Editing a minibinder against a phage-related protein

The target is a phage-related protein, possibly a single domain of it: MDDDEDIIEIPLRPLVWMGDSLKNIRSFPEDVRASLGYSLQLVQAGETPMDAKLFKGVGSSVYEIVKRYDTDTYRAVYAVKIGEKIYVLHVFQKKSKQGIKTPQADVDLIKQRYKDAVAREKQQ

The starting design is an 86-residue minibinder: MLYIFHILKREGRMFRVVDDKDLTREELVEKMVKILSKFSDESEERLEEIVREALKEFFDNGANSLTIYFDDGEVAMTLKVIKRKR

The two are predicted to dock like this:
């Protein structure tokens, strides 16, 4: 009788936390931190989480994970394919009063950190 | 059908199982419980209860992926189902 499954441990690509992104995720409610953490683990394994979507206008292969908690959303924007690491560009809370769009200040920060990540990969 | 299971531990380790078979719902339940029993401290009876409830919603809603949490969030399983054209 065959052993009926091969369970394979998946090596996880490292995360690089740009700027205050790690500090920001640590400030979130525990349930949000855990949920974002599991989604980022899937990214580290080369998967796109169900709650991630393309983040347009910054660069290629930039995605946003969105978690809802209470009346707000908590967001992590990350880049794949800059190199072999996953760059977490920005982590922030978006309050329900701010409308649907990501505030321009957050977009500008994400753009700058994308450029910084690209430069960092060129230097190893 | 192609079934992709990921088992994620809060400590940061991840495991994958892939099955390229047509599974009945009962066979899928059995497979998920067998996999989870290697990672979760929940009893098999409790695992089966949780899995059956999650799969019922999954199939009723026509979804192609789901995530289930175990051990008060210390273990998670994701399932992705990909229909193979033949």

The structures and binding effects described here all come from computational prediction, and none has been measured.

The binder's second strand runs alongside a loop near the target's N-terminus, with backbone hydrogen bonds from binder R16 to target I8 and from binder M14 to target I10. Its first helix also reaches this loop. The other strands and nearby loops meet a target helix carrying Y38, Q41 and L42. Each mutant is made from the best design so far, called the baseline, and compared with it. Edits always refer to binder positions.

Problem. Binder F15, in strand 2, packs against target I7, I8 and E9. Classify the predicted effect of F15K on binding as increased, decreased or unchanged.

Solution. Greatly decreased, so the baseline stays. The mutant has no reliably modelled placement on the target. Lysine might seem a good partner for target E9, but a flexible, charged chain probably cannot replace the broad nonpolar surface that the ring offers the isoleucines.

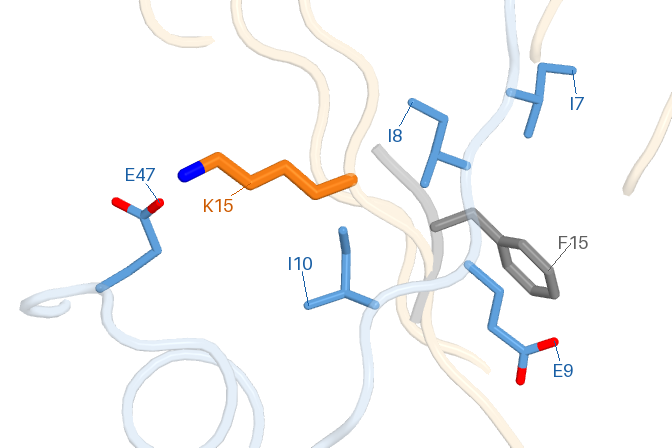
F15K overlaid on the earlier design's pose near target I7, I8 and E9, with the old side chain gray, the new one orange and target residues blue. Here and below, any dashes link polar atoms that lie close in one sampled model; the text goes by what most predictions agree on, which may be fewer bonds.

Problem. Binder K9 in strand 1 and E74 in strand 4 make backbone hydrogen bonds to target Q41 and Y38, respectively. If the binder carried K9L+E74K, would its predicted binding get stronger?

Solution. Yes, it is predicted to strengthen, and both edits enter the baseline. The two bonds persist, and binder V17 gains contact with target D6. These contacts do little to explain the gain, and neither edit can be credited separately.

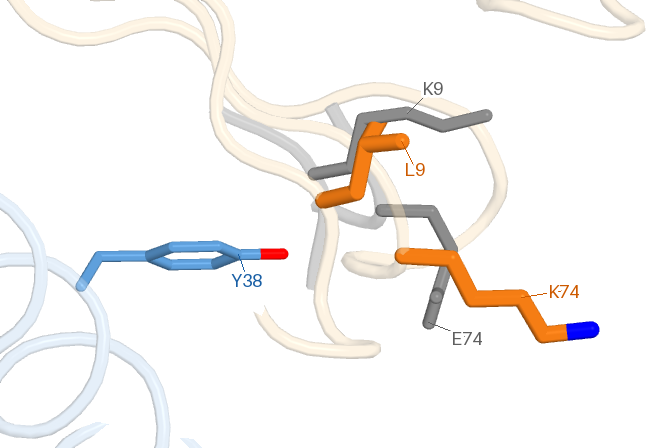
K9L+E74K beside target Y38.

Problem. In strand 2, binder R16 pairs backbones with target I8, packs against I10 and forms a salt bridge with E47. Binder V17 touches target D6 and I7. Does R16W+V17Y compromise predicted binding?

Solution. Yes, severely, and the baseline is retained. The model cannot settle on a bound arrangement. Tryptophan cannot form the salt bridge, and added bulk may disturb the strand pairing, though this mutant does not separate the two edits.

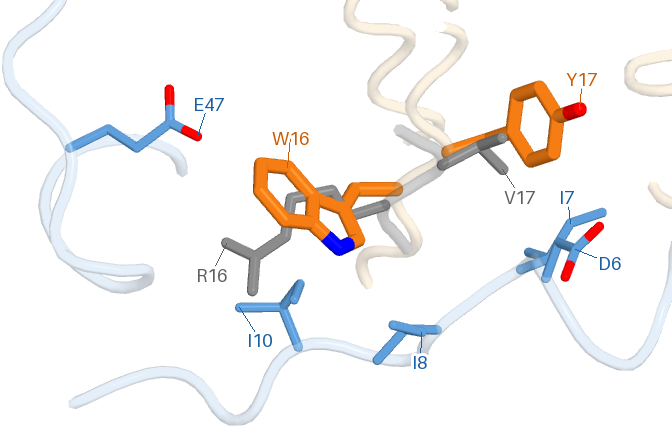
R16W+V17Y with target D6, I7, I8, I10 and E47.

Problem. Binder T67, in strand 3, has no consistent contact with the target. Classify the predicted effect of T67M on binding.

Solution. Increased, and T67M is carried forward. The methionine packs against target Y38, as binder R10 now does too. A longer, flexible, nonpolar side chain probably reaches an aromatic surface that threonine is too short to cover.

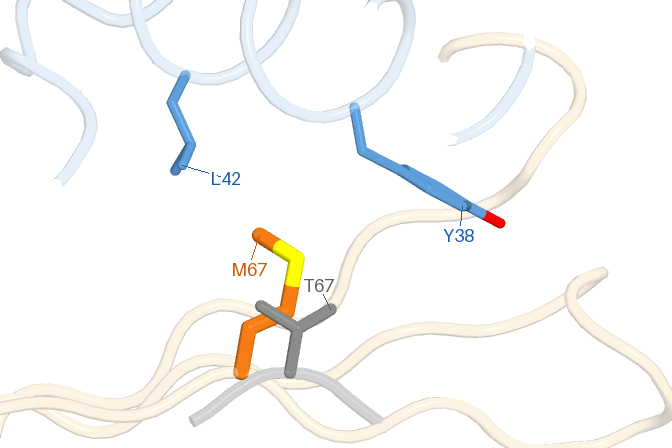
T67M with target Y38 and L42.

Problem. Binder L9 bonds through its backbone to target Q41, while A76 in strand 4 rests against target Y38. Would L9F+A76L make predicted binding stronger?

Solution. No, it is predicted to weaken greatly, so both edits are dropped. Binder F9 has no lasting contact, and L76 only grazes target Y38. Although binder T78 picks up packing and a hydrogen bond with that tyrosine, R10 loses both. Binder L8 also leaves target L42. The larger side chains may shift the sheet against the target helix.

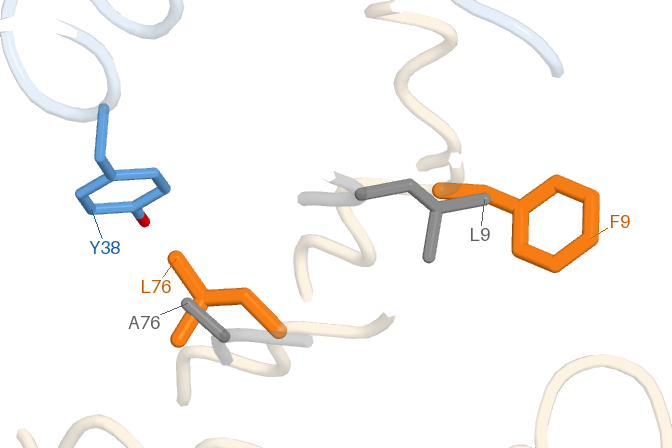
L9F+A76L near target Y38.

Problem. Binder F15 lies against target I7, I8 and E9, and binder K38 in helix 1 also touches target I7. Does F15N+K38A compromise predicted binding?

Solution. Yes, heavily, and the baseline stands. No dependable complex emerges. Both edits remove nonpolar surface from around target I7. Given the F15K result, losing the ring could be enough, but K38A may contribute.

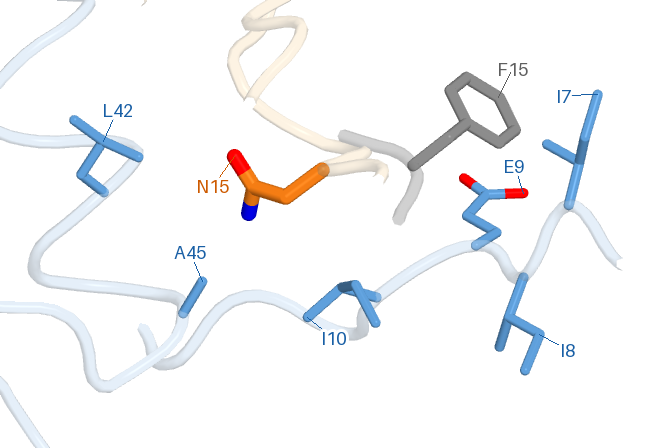
F15N overlaid on the earlier design's pose, with target I7, I8, E9 and I10.

Problem. Binder K34 in helix 1 just brushes target D3, and binder A76 packs against target Y38. Classify the predicted effect of K34Y+A76L on binding.

Solution. Sharply decreased, and neither edit is kept. The new tyrosine packs against target D3 and the leucine against Y38. However, binder R10 loses its backbone bond to target Y38, binder K38 leaves target I7, and binder S65 leaves target M50. A76L has now appeared in two large predicted losses, which suggests crowding at that position.

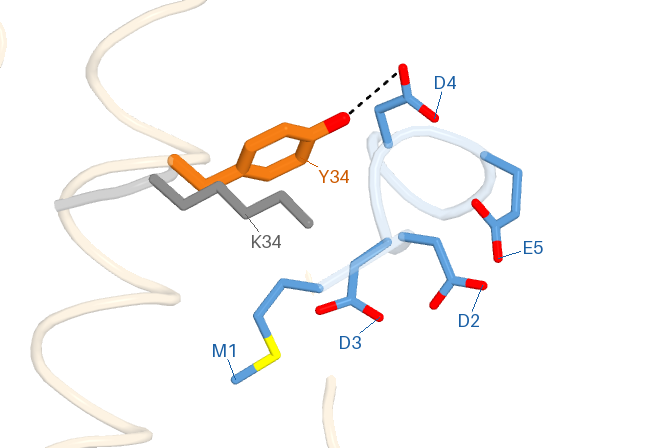
K34Y beside target M1 through E5.

Problem. Binder G12, in strand 2, makes only slight contact with target L12 and Q41. Binder K31, in helix 1, has no regular partner in this baseline. Would G12L+K31G strengthen predicted binding?

Solution. No, it is predicted to become far weaker, and the baseline holds. The binder's position on the target becomes uncertain. The lost contacts are too slight to explain this. Glycine may permit a tight turn into strand 2, whereas a new glycine tends to destabilize a helix, so either edit could disturb the fold.

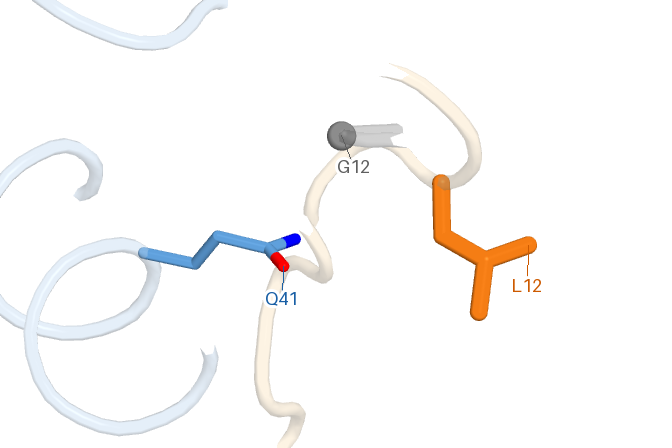
G12L overlaid on the earlier design's pose, near target Q41.

Problem. Binder M14 pairs backbones with target I10 and packs against L12, L42 and A45. Binder G73, in a loop, makes a backbone bond to target Y38. Does M14V+G73K compromise predicted binding?

Solution. No, it is a predicted improvement, and both edits join the baseline. Binder V14 keeps the pairing and touches target L12 and Q41. Binder K73 keeps its bond and adds packing against target D31 and A34. Valine suits a strand, and lysine extends the interface near an acidic residue; either or both could account for the gain.

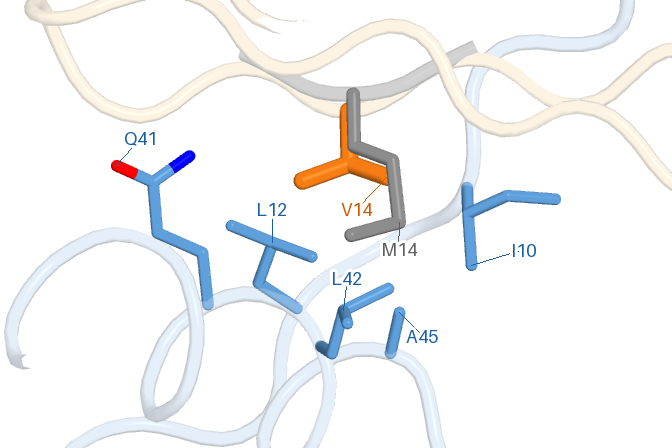
M14V with target I10, L12, Q41, L42 and A45.

Problem. Binder V17 packs against target I7. Classify the predicted effect of V17E on binding.

Solution. Essentially unchanged, so the baseline keeps valine. The glutamate touches target D6 and I7, bringing its negative charge close to the aspartate, and binder K38 loses contact with target I7. The site may be exposed enough for water to soften the repulsion.

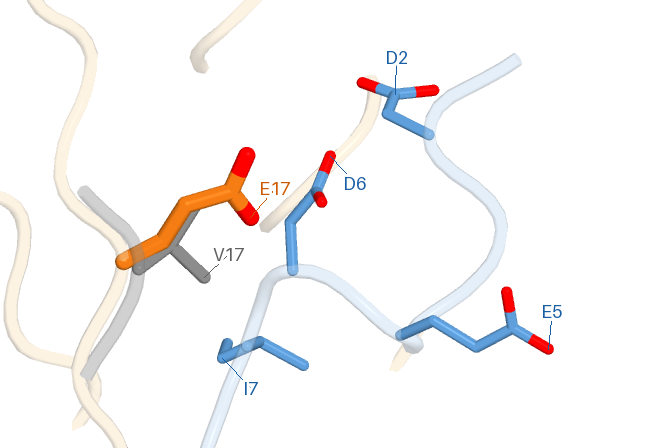
V17E with target D2, E5, D6 and I7.

Problem. Binder I35, in helix 1, scarcely reaches target E5. If the binder carried I35L, would predicted binding get stronger?

Solution. No, it is predicted to stay about the same, and the edit is not adopted. The leucine packs against target I7 while binder F39 stops doing so, apparently trading one nonpolar contact for another. Binder R10, K31 and T78 gain contacts with target A34, D3 and L42, respectively, without evident benefit.

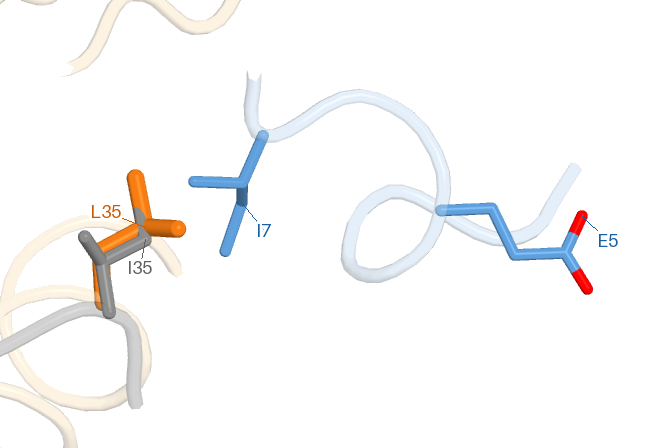
I35L with target E5 and I7.

Problem. Binder F15 covers target I7, I8 and E9, and binder K34 lightly touches target D2 and D3. Does F15W+K34N compromise predicted binding?

Solution. No, it roughly matches the baseline, which remains in place. Tryptophan keeps the ring's contacts, while asparagine makes no persistent ones. Binder R10 gains a salt bridge with target E30, and binder R16 a hydrogen bond to the backbone of target A45. Set beside the lysine and asparagine mutants, this suggests that position 15 needs a large, nonpolar, perhaps specifically aromatic side chain.

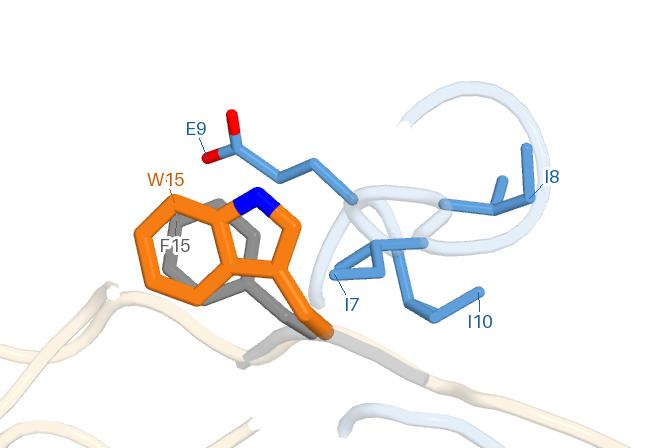
F15W with target I7, I8, E9 and I10.

Problem. Binder Y69, in strand 3, hydrogen-bonds to target S35 and packs against Y38. Binder K73 touches target D31 and A34 and bonds through its backbone to Y38. Classify the predicted effect of Y69V+K73L on binding.

Solution. About unchanged, and the baseline stays. Valine loses the bond to target S35 but still packs against Y38. Leucine touches target E30 and A34 and preserves the backbone bond. Packing here may matter more than the hydroxyl or the positive charge, unless the edits offset each other.

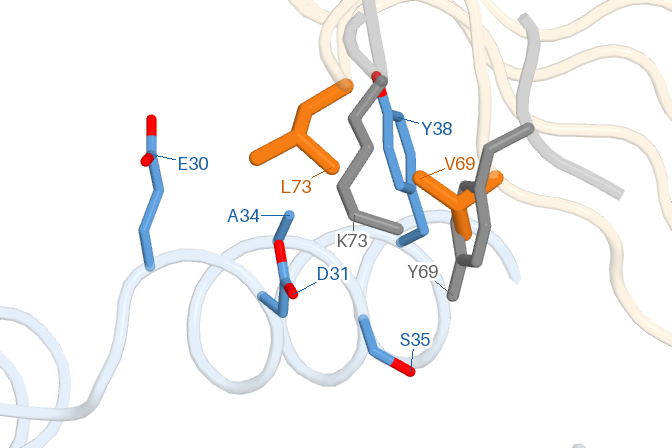
Y69V+K73L with target E30, D31, A34, S35 and Y38.

Problem. Binder L9 makes a backbone bond to target Q41, and binder A76 sits against target Y38. Would L9I+A76I strengthen predicted binding?

Solution. No, it is predicted to weaken, so the pair is discarded. Both isoleucines retain the old contacts, but binder M67 loses target Y38 and binder K73 loses target D31. Binder R10 also moves away from the like-charged target R33. Extra bulk at position 76 may again keep neighbors from settling around the tyrosine.

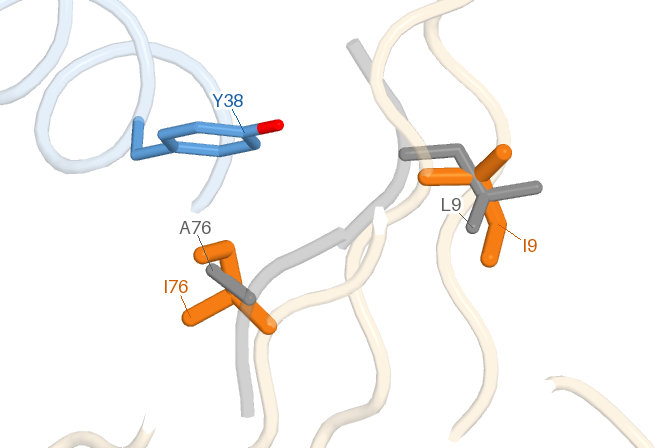
L9I+A76I beside target Y38.

Problem. Binder L8, in strand 1, packs against target Y38, Q41 and L42. In this baseline, binder K31 forms a salt bridge with target E5. Does L8I+K31N compromise predicted binding?

Solution. Yes, it does, and the baseline is kept. Isoleucine touches the same residues, but the backbone bonds from binder L9 to target Q41 and from binder R10 to target Y38 disappear. The salt bridge goes too, although binder K34 gains a bond to the backbone of target M1. Branching next to the backbone at position 8 may displace the strand, but either edit could be responsible.

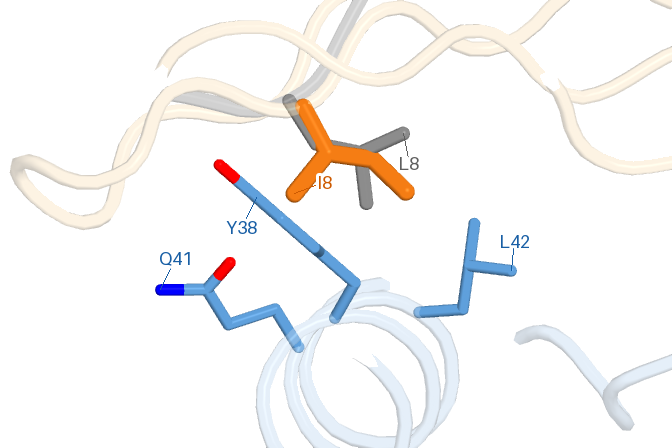
L8I with target Y38, Q41 and L42.

Problem. Binder V14 pairs with target I10 and touches L12 and Q41, while binder M67 packs against target Y38. Classify the predicted effect on binding of V14M+M67T, which restores two starting residues.

Solution. Decreased, so V14 and M67 remain. Methionine 14 keeps the pairing and touches target L12, L42 and A45. Threonine 67 falls out of contact, and binder K73 loses target D31. The result agrees with the predicted gain from T67M alone, but leaves the better residue at position 14 unresolved.

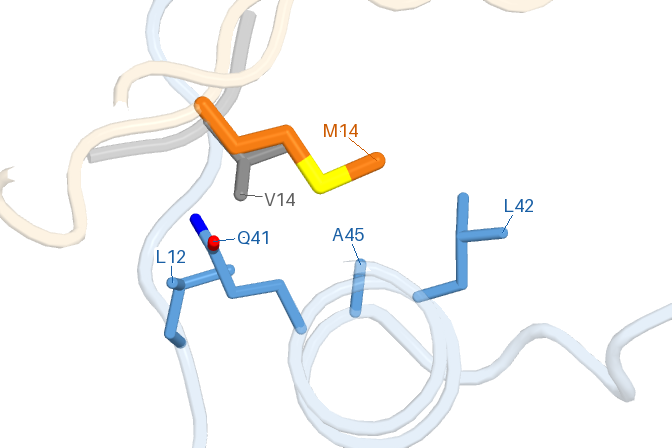
V14M with target L12, Q41, L42 and A45.

Problem. Binder V17 rests against target I7. With V17Y alone, would predicted binding get stronger?

Solution. No, it is predicted to stay much the same, and the baseline is unchanged. Tyrosine touches target D3, D6 and I7, and binder K38 gains target D4. Contact with this acidic, probably mobile tail seems to add little. The result also points to R16W as the likelier cause of the earlier R16W+V17Y loss, although the baseline has since changed.

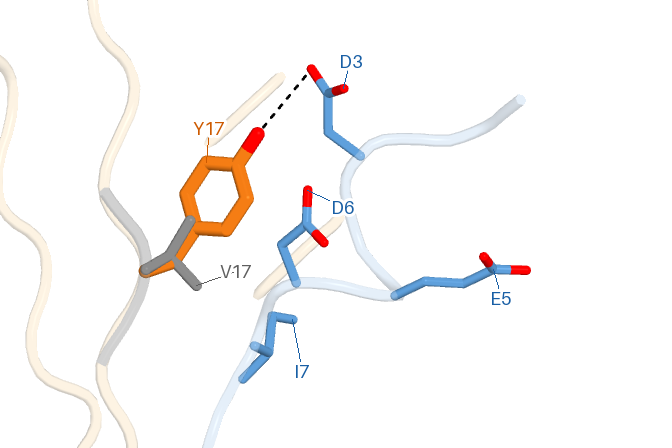
V17Y with target D3, E5, D6 and I7.

Problem. In strand 2, binder R13 forms a salt bridge with target E9, and binder V17 touches target I7. Does R13K+V17E compromise predicted binding?

Solution. No, it is about level with the baseline, which stays. Lysine packs against target E9 without the salt bridge, glutamate touches target D6 and I7, and binder R10 gains a salt bridge with target E30. Since V17E alone makes little predicted difference, the bridge to E9 appears dispensable or replaceable.

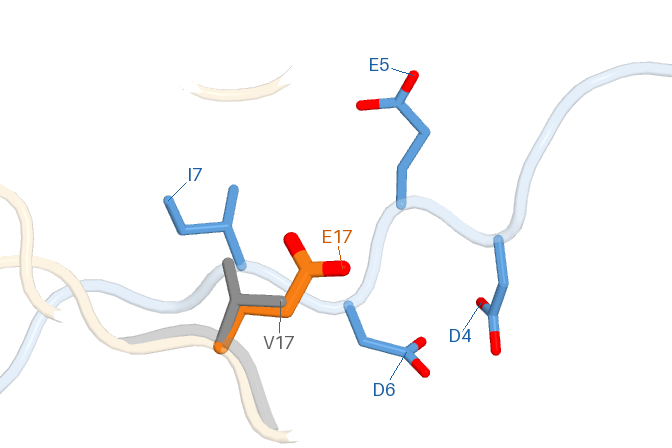
V17E with target D4, E5, D6 and I7.

Problem. Binder L8 packs against target Y38, Q41 and L42, and binder A76 meets the same tyrosine. Classify the predicted effect of L8I+A76L on binding.

Solution. Greatly decreased, and neither edit is retained. Both new side chains keep their partners, yet binder M67 loses its packing on target Y38. The backbone bonds from binder L9 and R10 vanish, as in the other L8I mutant. A side chain can apparently touch the same residues while pushing its neighbors out of place.

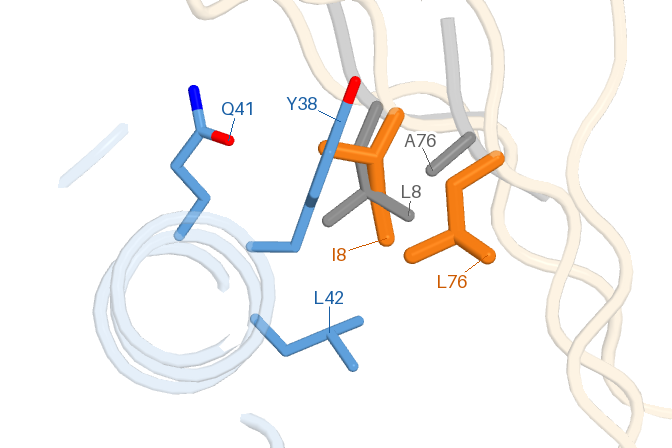
L8I+A76L with target Y38, Q41 and L42.

The best design overall carries K9L+M14V+T67M+G73K+E74K and is predicted to bind far better than the starting design, with a confidently modelled interface: MLYIFHILLREGRVFRVVDDKDLTREELVEKMVKILSKFSDESEERLEEIVREALKEFFDNGANSLMIYFDDKKVAMTLKVIKRKR

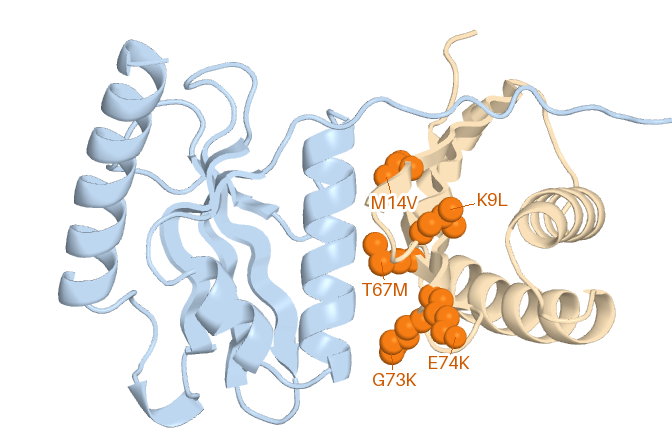
The whole final complex, with the target pale blue, the binder pale orange and side chains that differ from the start as orange spheres.

The predictions favor a binder that holds two parts of this target. Along the target's I7 to I10 stretch, they favor backbone pairing from binder positions 14 and 16, an aromatic side chain at 15 and, less certainly, arginine at 16 facing target E47. Around target Y38, they favor a long nonpolar side chain such as methionine at binder 67, with backbone bonds from binder 10 and 73 to 75, and from binder 9 to target Q41. Leucine at 8 and a small residue at 76 seem to preserve this fit, though neither position is tested alone. Binder L9 with K74, and V14 with K73, are supported only as pairs.

The predictions argue against lysine or asparagine at binder 15, bulk at 76, isoleucine at 8, and combining the loss of G12 with a glycine in helix 1. Binder 17 tolerates varied chemistry, and extra contacts with the target's acidic tail bring no clear predicted benefit.